# A nanobody against an Entomomonas DUF1353 domain-containing protein

Target: MPFLNDLILKVIPNGTWQLAEPLTYDHPKYGLINVPSGFTTDLASIPRIAWRIVNPSTPGTRRPAVIHDYIYNHLTHRFGRKQADKIFYDALRECGTNYLLANSMYFAVRIGGKGSWQD

Starting nanobody, numbered sequentially along its chain: QVQLQESGGGLVQPGGSLRLSCIASGRTSGITQMGWFRQVPGKERTFVSGINLYSGSSYYVNSVKGRFTISRDRAKNTVYLQMNSLKPEDTAVYYCAAVDELNDESYWGQGTQVTVSS

All structures and binding effects here were predicted by a model, and experiments might show something different.

## CDR3 near target Lys82

The first candidate, E101V in the binder's CDR3, gave a predicted loss. Glu101 had formed a salt bridge and a backbone hydrogen bond with target Lys82, whereas the valine variant could not be placed reliably. Valine is short and uncharged, so removing the lysine's charge partner was a likely cause. The starting design remained the template.

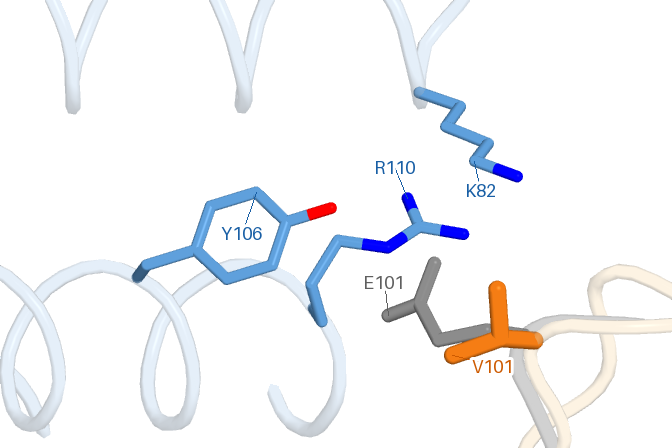
E101V overlaid on the template's pose near target Lys82, Tyr106 and Arg110, with the old side chain gray, the new one orange and target residues blue. Dashes in these pictures mark polar contacts in a single prediction; the discussion ignores those that don't recur across predictions.

Combining Q33D in CDR1 with E101D and S106A in CDR3 produced a predicted gain. Asp33 lay against target Phe107, as glutamine had. Asp101 lacked the backbone hydrogen bond but formed salt bridges with both target Lys82 and Arg110, and Ala106 settled against target Ile111, which serine had only grazed. Elsewhere, binder Tyr59 reached target Phe107, binder Lys65 met target Leu100, and binder Asp104 paired with target Arg81. Better charge pairing and a nonpolar neighbor for Ile111 may both have helped, though no mutation could be credited alone. This candidate became the template.

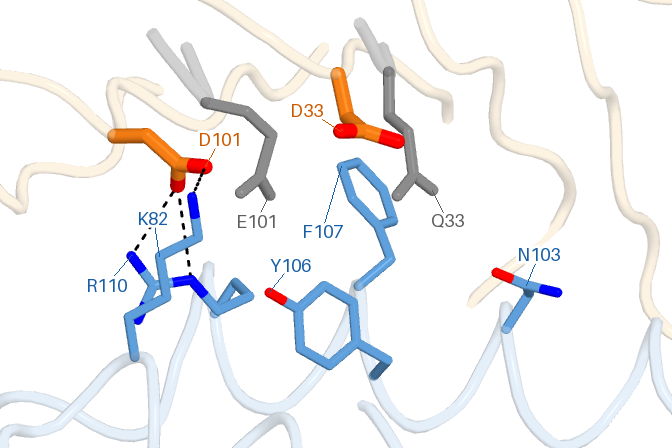
E101D and Q33D with target Lys82, Asn103, Tyr106, Phe107 and Arg110.

## CDR1 and CDR2 along the helix bearing target Phe107

A predicted loss followed D33Y in CDR1 with S57F and Y59W in CDR2. Tyr33 added target Tyr106 to its Phe107 contact, and Phe57 spread across target Tyr99, Leu100 and Asn103. Trp59 hydrogen-bonded to target Ser104 but gave up Leu100. Binder Lys65 also left Leu100, and binder Ala97 left target Ile111. The larger rings may have gained local contacts at the expense of the overall fit.

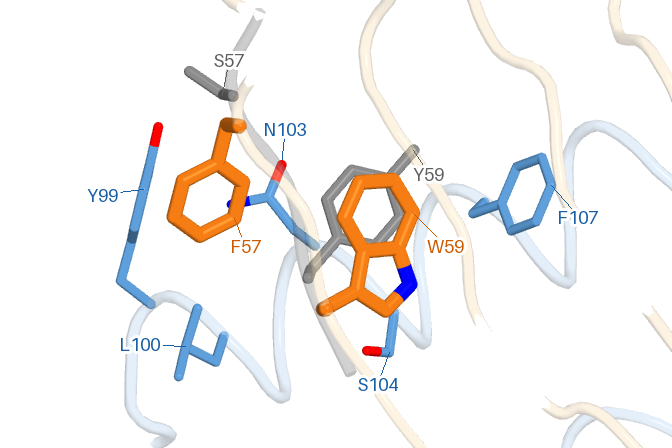
Y59W and S57F with target Tyr99, Leu100, Asn103, Ser104 and Phe107.

The next candidate, S57D, also registered a predicted loss. Ser57 had scarcely reached target Tyr99, while aspartate rested against it and made a hydrogen bond. The contacts did not explain the result, although one hydrogen bond may not repay the cost of stripping water from a carboxylate.

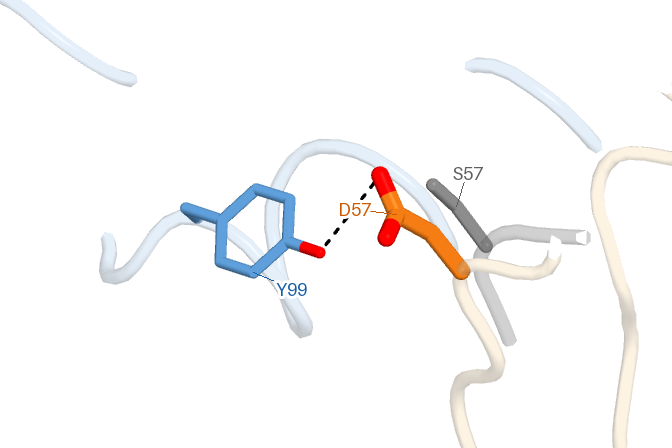
S57D beside target Tyr99.

With M34F in CDR1, the predicted loss was large. Both methionine and phenylalanine merely brushed target Phe107. This position usually points into a nanobody's core, so a rigid ring may have disturbed the loop's support.

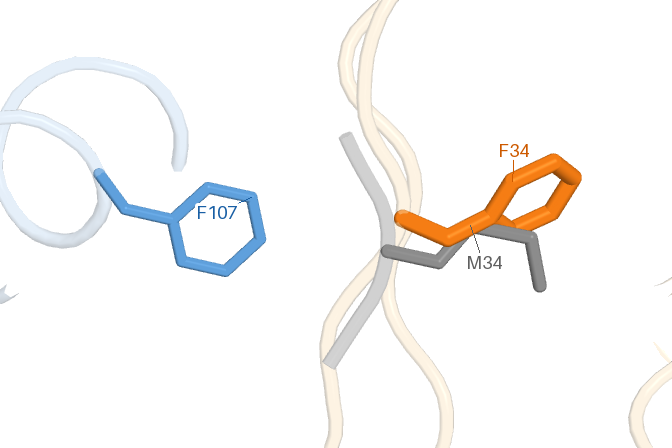
M34F near target Phe107.

T32D and D33R in CDR1, together with A106P in CDR3, brought a large predicted loss. Thr32 had made no consistent target contact, while Asp33 and Ala106 had touched target Phe107 and Ile111, respectively. The variant had no dependable binding position. Arginine may have been repelled by nearby positive charges, or proline may have distorted CDR3.

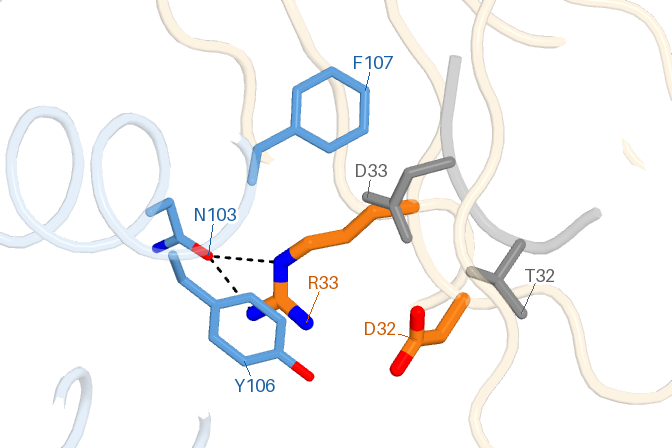
D33R and T32D with target Asn103, Tyr106 and Phe107.

## CDR3 around target Arg110

The candidate carrying Y59M, D101W and D104K showed a large predicted loss. Tyr59 had covered target Leu100, Asn103, Ser104 and Phe107. Asp101 had paired with target Lys82 and Arg110, and Asp104 with Arg81 and Arg110, besides making a backbone hydrogen bond to target Lys114. No reliable complex emerged. Removing both acids and bringing a lysine to this basic patch probably hurt, though the tyrosine was lost too.

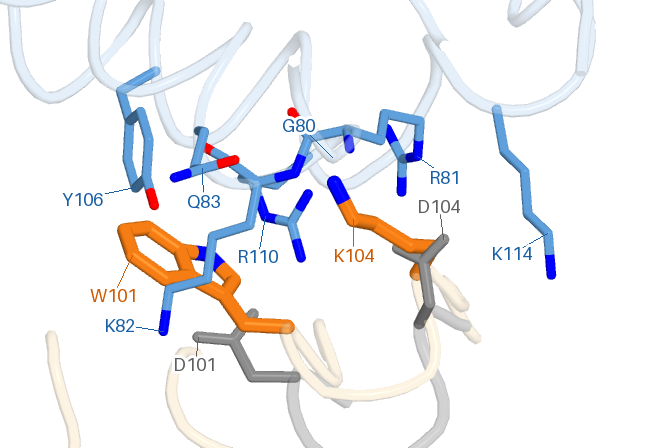
D101W and D104K overlaid on the template's pose, with target residues including Arg81, Lys82, Arg110 and Lys114.

Another large predicted loss came from G35Y in CDR1 with V99Y and A106M in CDR3. Gly35 had sat at the edge of target Phe107, Val99 against target Phe107, Arg110 and Ile111, and Ala106 against Ile111. All the replacements were bulkier, and the model could not settle on a pose, suggesting crowding where small residues had let the surfaces meet.

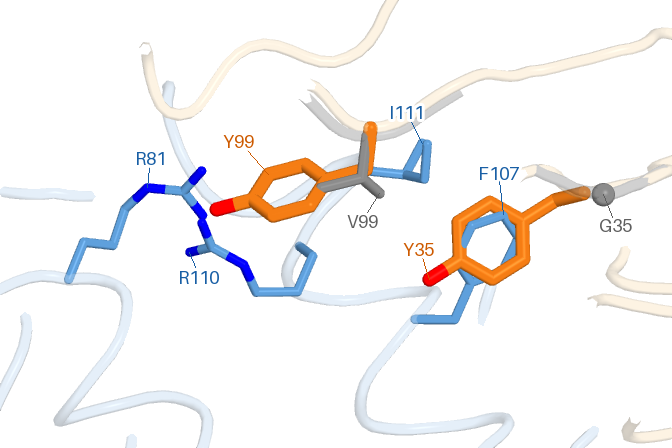
V99Y and G35Y overlaid on the template's pose, with target Arg81, Phe107, Arg110 and Ile111.

## CDR2 beside target Tyr99 and Leu100

On its own, S57F yielded a predicted gain and was carried into the template. Where serine had only skimmed target Tyr99, phenylalanine lay against Tyr99, Leu100 and Asn103, although binder Ala97 lost touch with target Ile111. An uncharged ring plausibly suited this largely nonpolar surface better than serine or aspartate. The earlier loss with S57F therefore pointed to D33Y, Y59W or the combination.

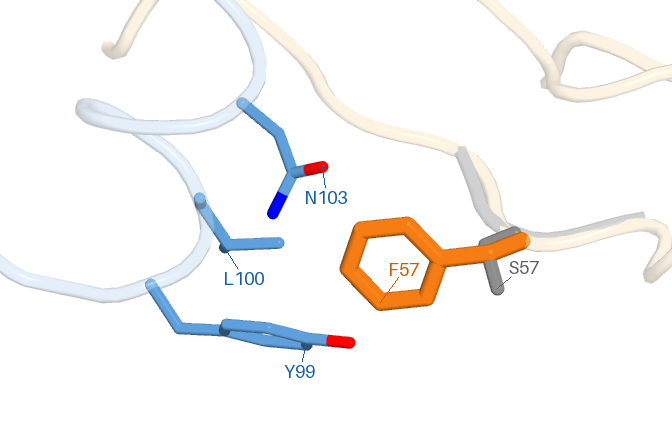
S57F with target Tyr99, Leu100 and Asn103.

For S58A, Y59H and D104E together, the result was a large predicted loss. Ser58 had been marginal to target Leu100, but Tyr59 had spanned the helix from Leu100 to Phe107, and Asp104 had engaged target Arg81, Arg110 and Lys114. The new pose was uncertain. Histidine offers a smaller, more polar ring, and glutamate holds its charge farther out, so either could have spoiled the fit.

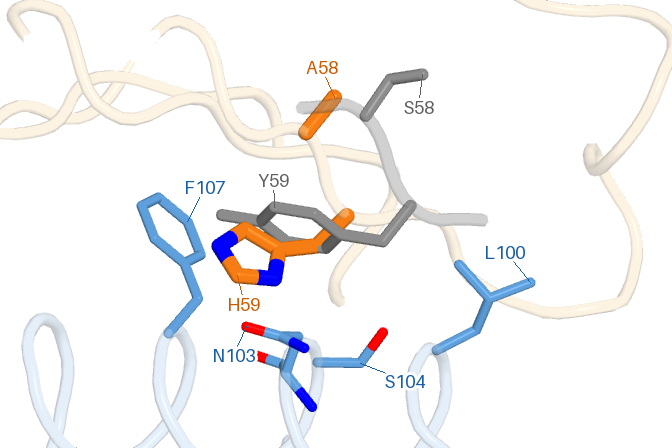
Y59H and S58A with target Leu100, Asn103, Ser104 and Phe107.

S58V in CDR2 delivered a predicted gain and joined the template. Valine hardly touched target Leu100, just like serine, but binder Tyr60 now rested against that leucine. The benefit may have been indirect: valine favors an extended backbone and could have steadied this strand.

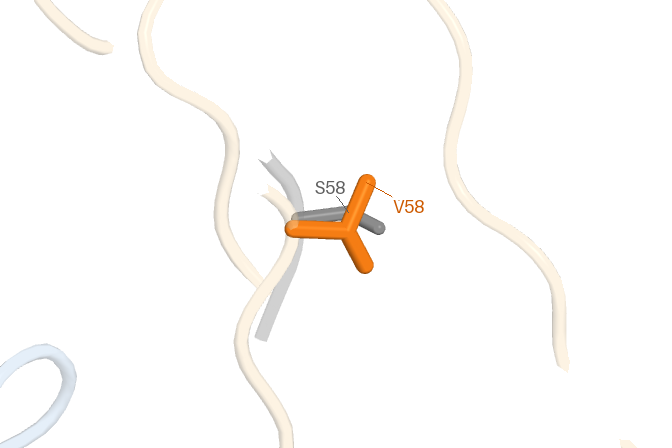
S58V, with no target residue close enough to be drawn.

Introducing D33L, Y59G and D104N caused a large predicted loss. Asp33 had touched target Phe107, Tyr59 had covered the helix, and Asp104 had paired with target Arg81 and Arg110. The variant found no trustworthy pose. Glycine removed the ring and asparagine the charge, both plausible causes that could not be separated from the leucine's effect.

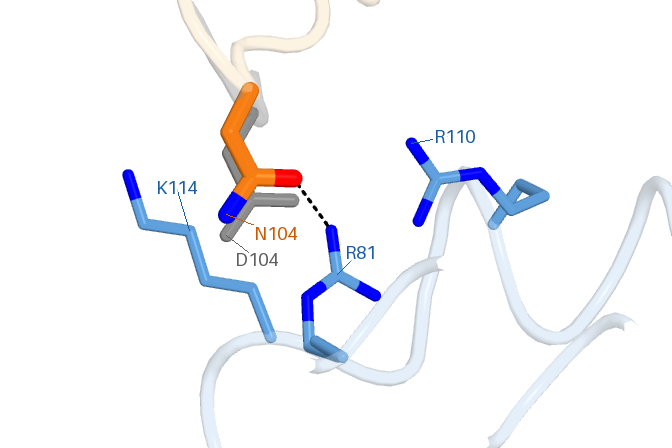
D104N with target Arg81, Arg110 and Lys114.

F57P led to a large predicted loss. In this template Phe57 made only glancing contact with target Tyr99. Proline sat more closely against it, but binder Tyr60 came away from target Leu100. Proline's constrained backbone may have reshaped CDR2.

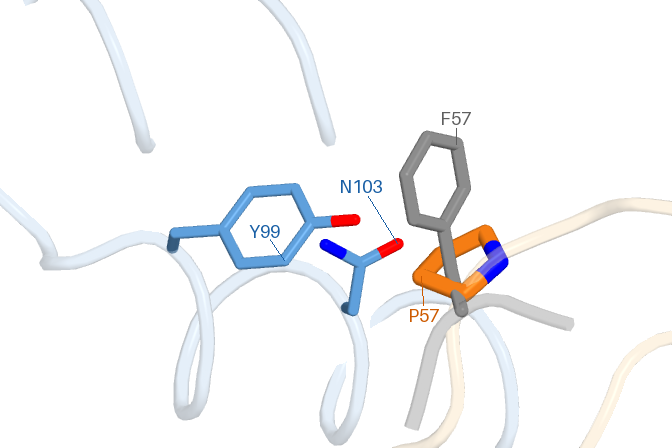
F57P with target Tyr99 and Asn103.

## The CDR3 acids and the base of CDR1

A large predicted loss accompanied F57V in CDR2 with A97T and D104Y in CDR3. In the template, Phe57 grazed target Tyr99, Ala97 was back against target Ile111, and Asp104 held its salt bridges. The variant could not be positioned with confidence. Tyrosine cannot supply a charge to pair with arginine, and threonine may have crowded Ile111, but neither mutation was tested alone.

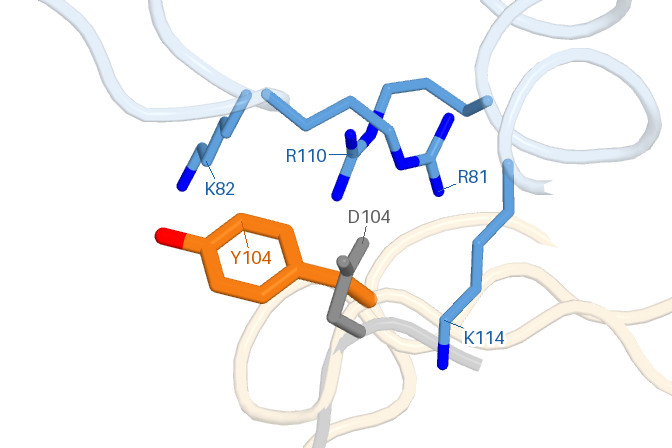
D104Y overlaid on the template's pose, with target Arg81, Lys82, Arg110 and Lys114.

The single mutation D101Q resulted in a large predicted loss. Asp101 had bridged target Lys82 and Arg110, and with glutamine the binding position became uncertain. Glutamine can form hydrogen bonds but is neutral. Taken with E101V, this suggested that the site needed negative charge, not just polarity.

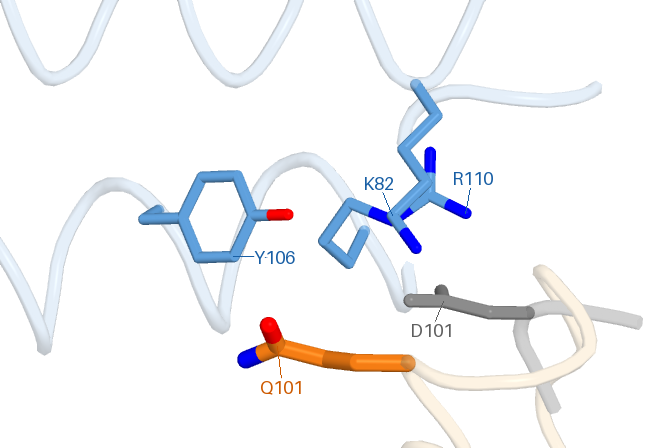
D101Q with target Lys82, Tyr106 and Arg110.

Tried on the current template, M34F again gave a large predicted loss. Methionine had little contact with target Phe107, and this time the variant lacked a reliable pose. The repeat was consistent with a structural role inside the binder.

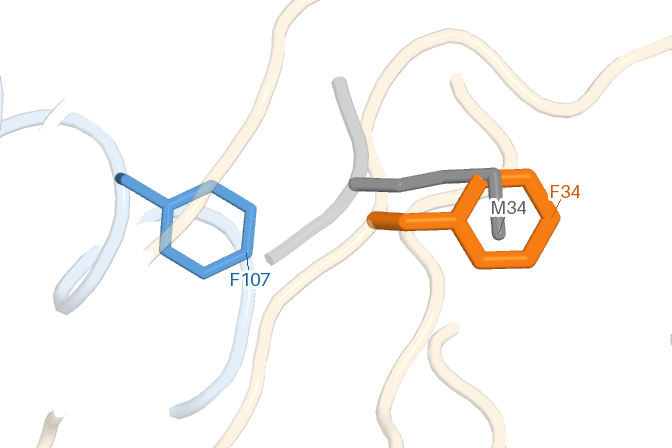
M34F with target Phe107.

## The whole interface

The best design carried Q33D, S57F, S58V, E101D and S106A. It showed a large predicted gain over the start, with a confidently modelled interface.

Final nanobody: QVQLQESGGGLVQPGGSLRLSCIASGRTSGITDMGWFRQVPGKERTFVSGINLYSGFVYYVNSVKGRFTISRDRAKNTVYLQMNSLKPEDTAVYYCAAVDDLNDEAYWGQGTQVTVSS

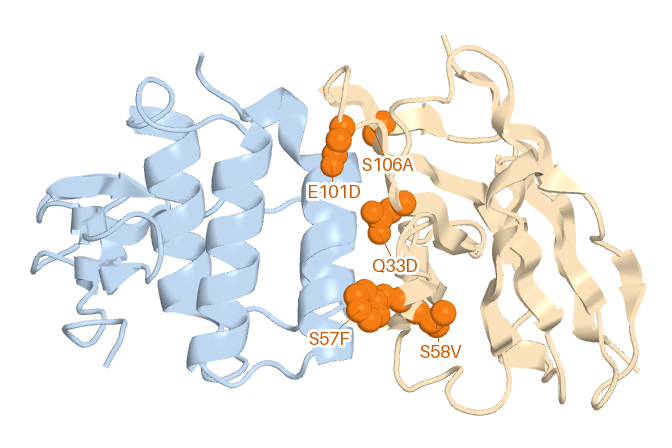
The final complex, with the target pale blue, the binder pale orange and side chains that differ from the start as orange spheres.

The predictions favored acidic CDR3 residues facing the target's basic patch: binder Asp101 with Lys82 and Arg110, Asp104 with Arg81 and Arg110, and Glu105 with Lys114. The evidence was most direct at position 101, since position 104 was only changed alongside others.

Around target Phe107 and Ile111, the favored binder had compact Asp33, Ala97, Val99 and Ala106. Its framework supplied aromatic Phe37, Phe47 and Trp108, while Glu44 paired with target Arg48 and Thr46 met target Arg52, although none of these framework positions was varied. In CDR2, the predictions favored phenylalanine at 57, valine at 58 and tyrosine at 59, with neighboring Tyr60 against target Leu100. Every candidate that replaced Tyr59 showed a predicted loss, though each had other mutations.

The predictions argued against neutralizing the CDR3 acids, adding several bulky residues near target Phe107 and Ile111, placing aspartate or proline at binder position 57, and exchanging binder Met34 for phenylalanine.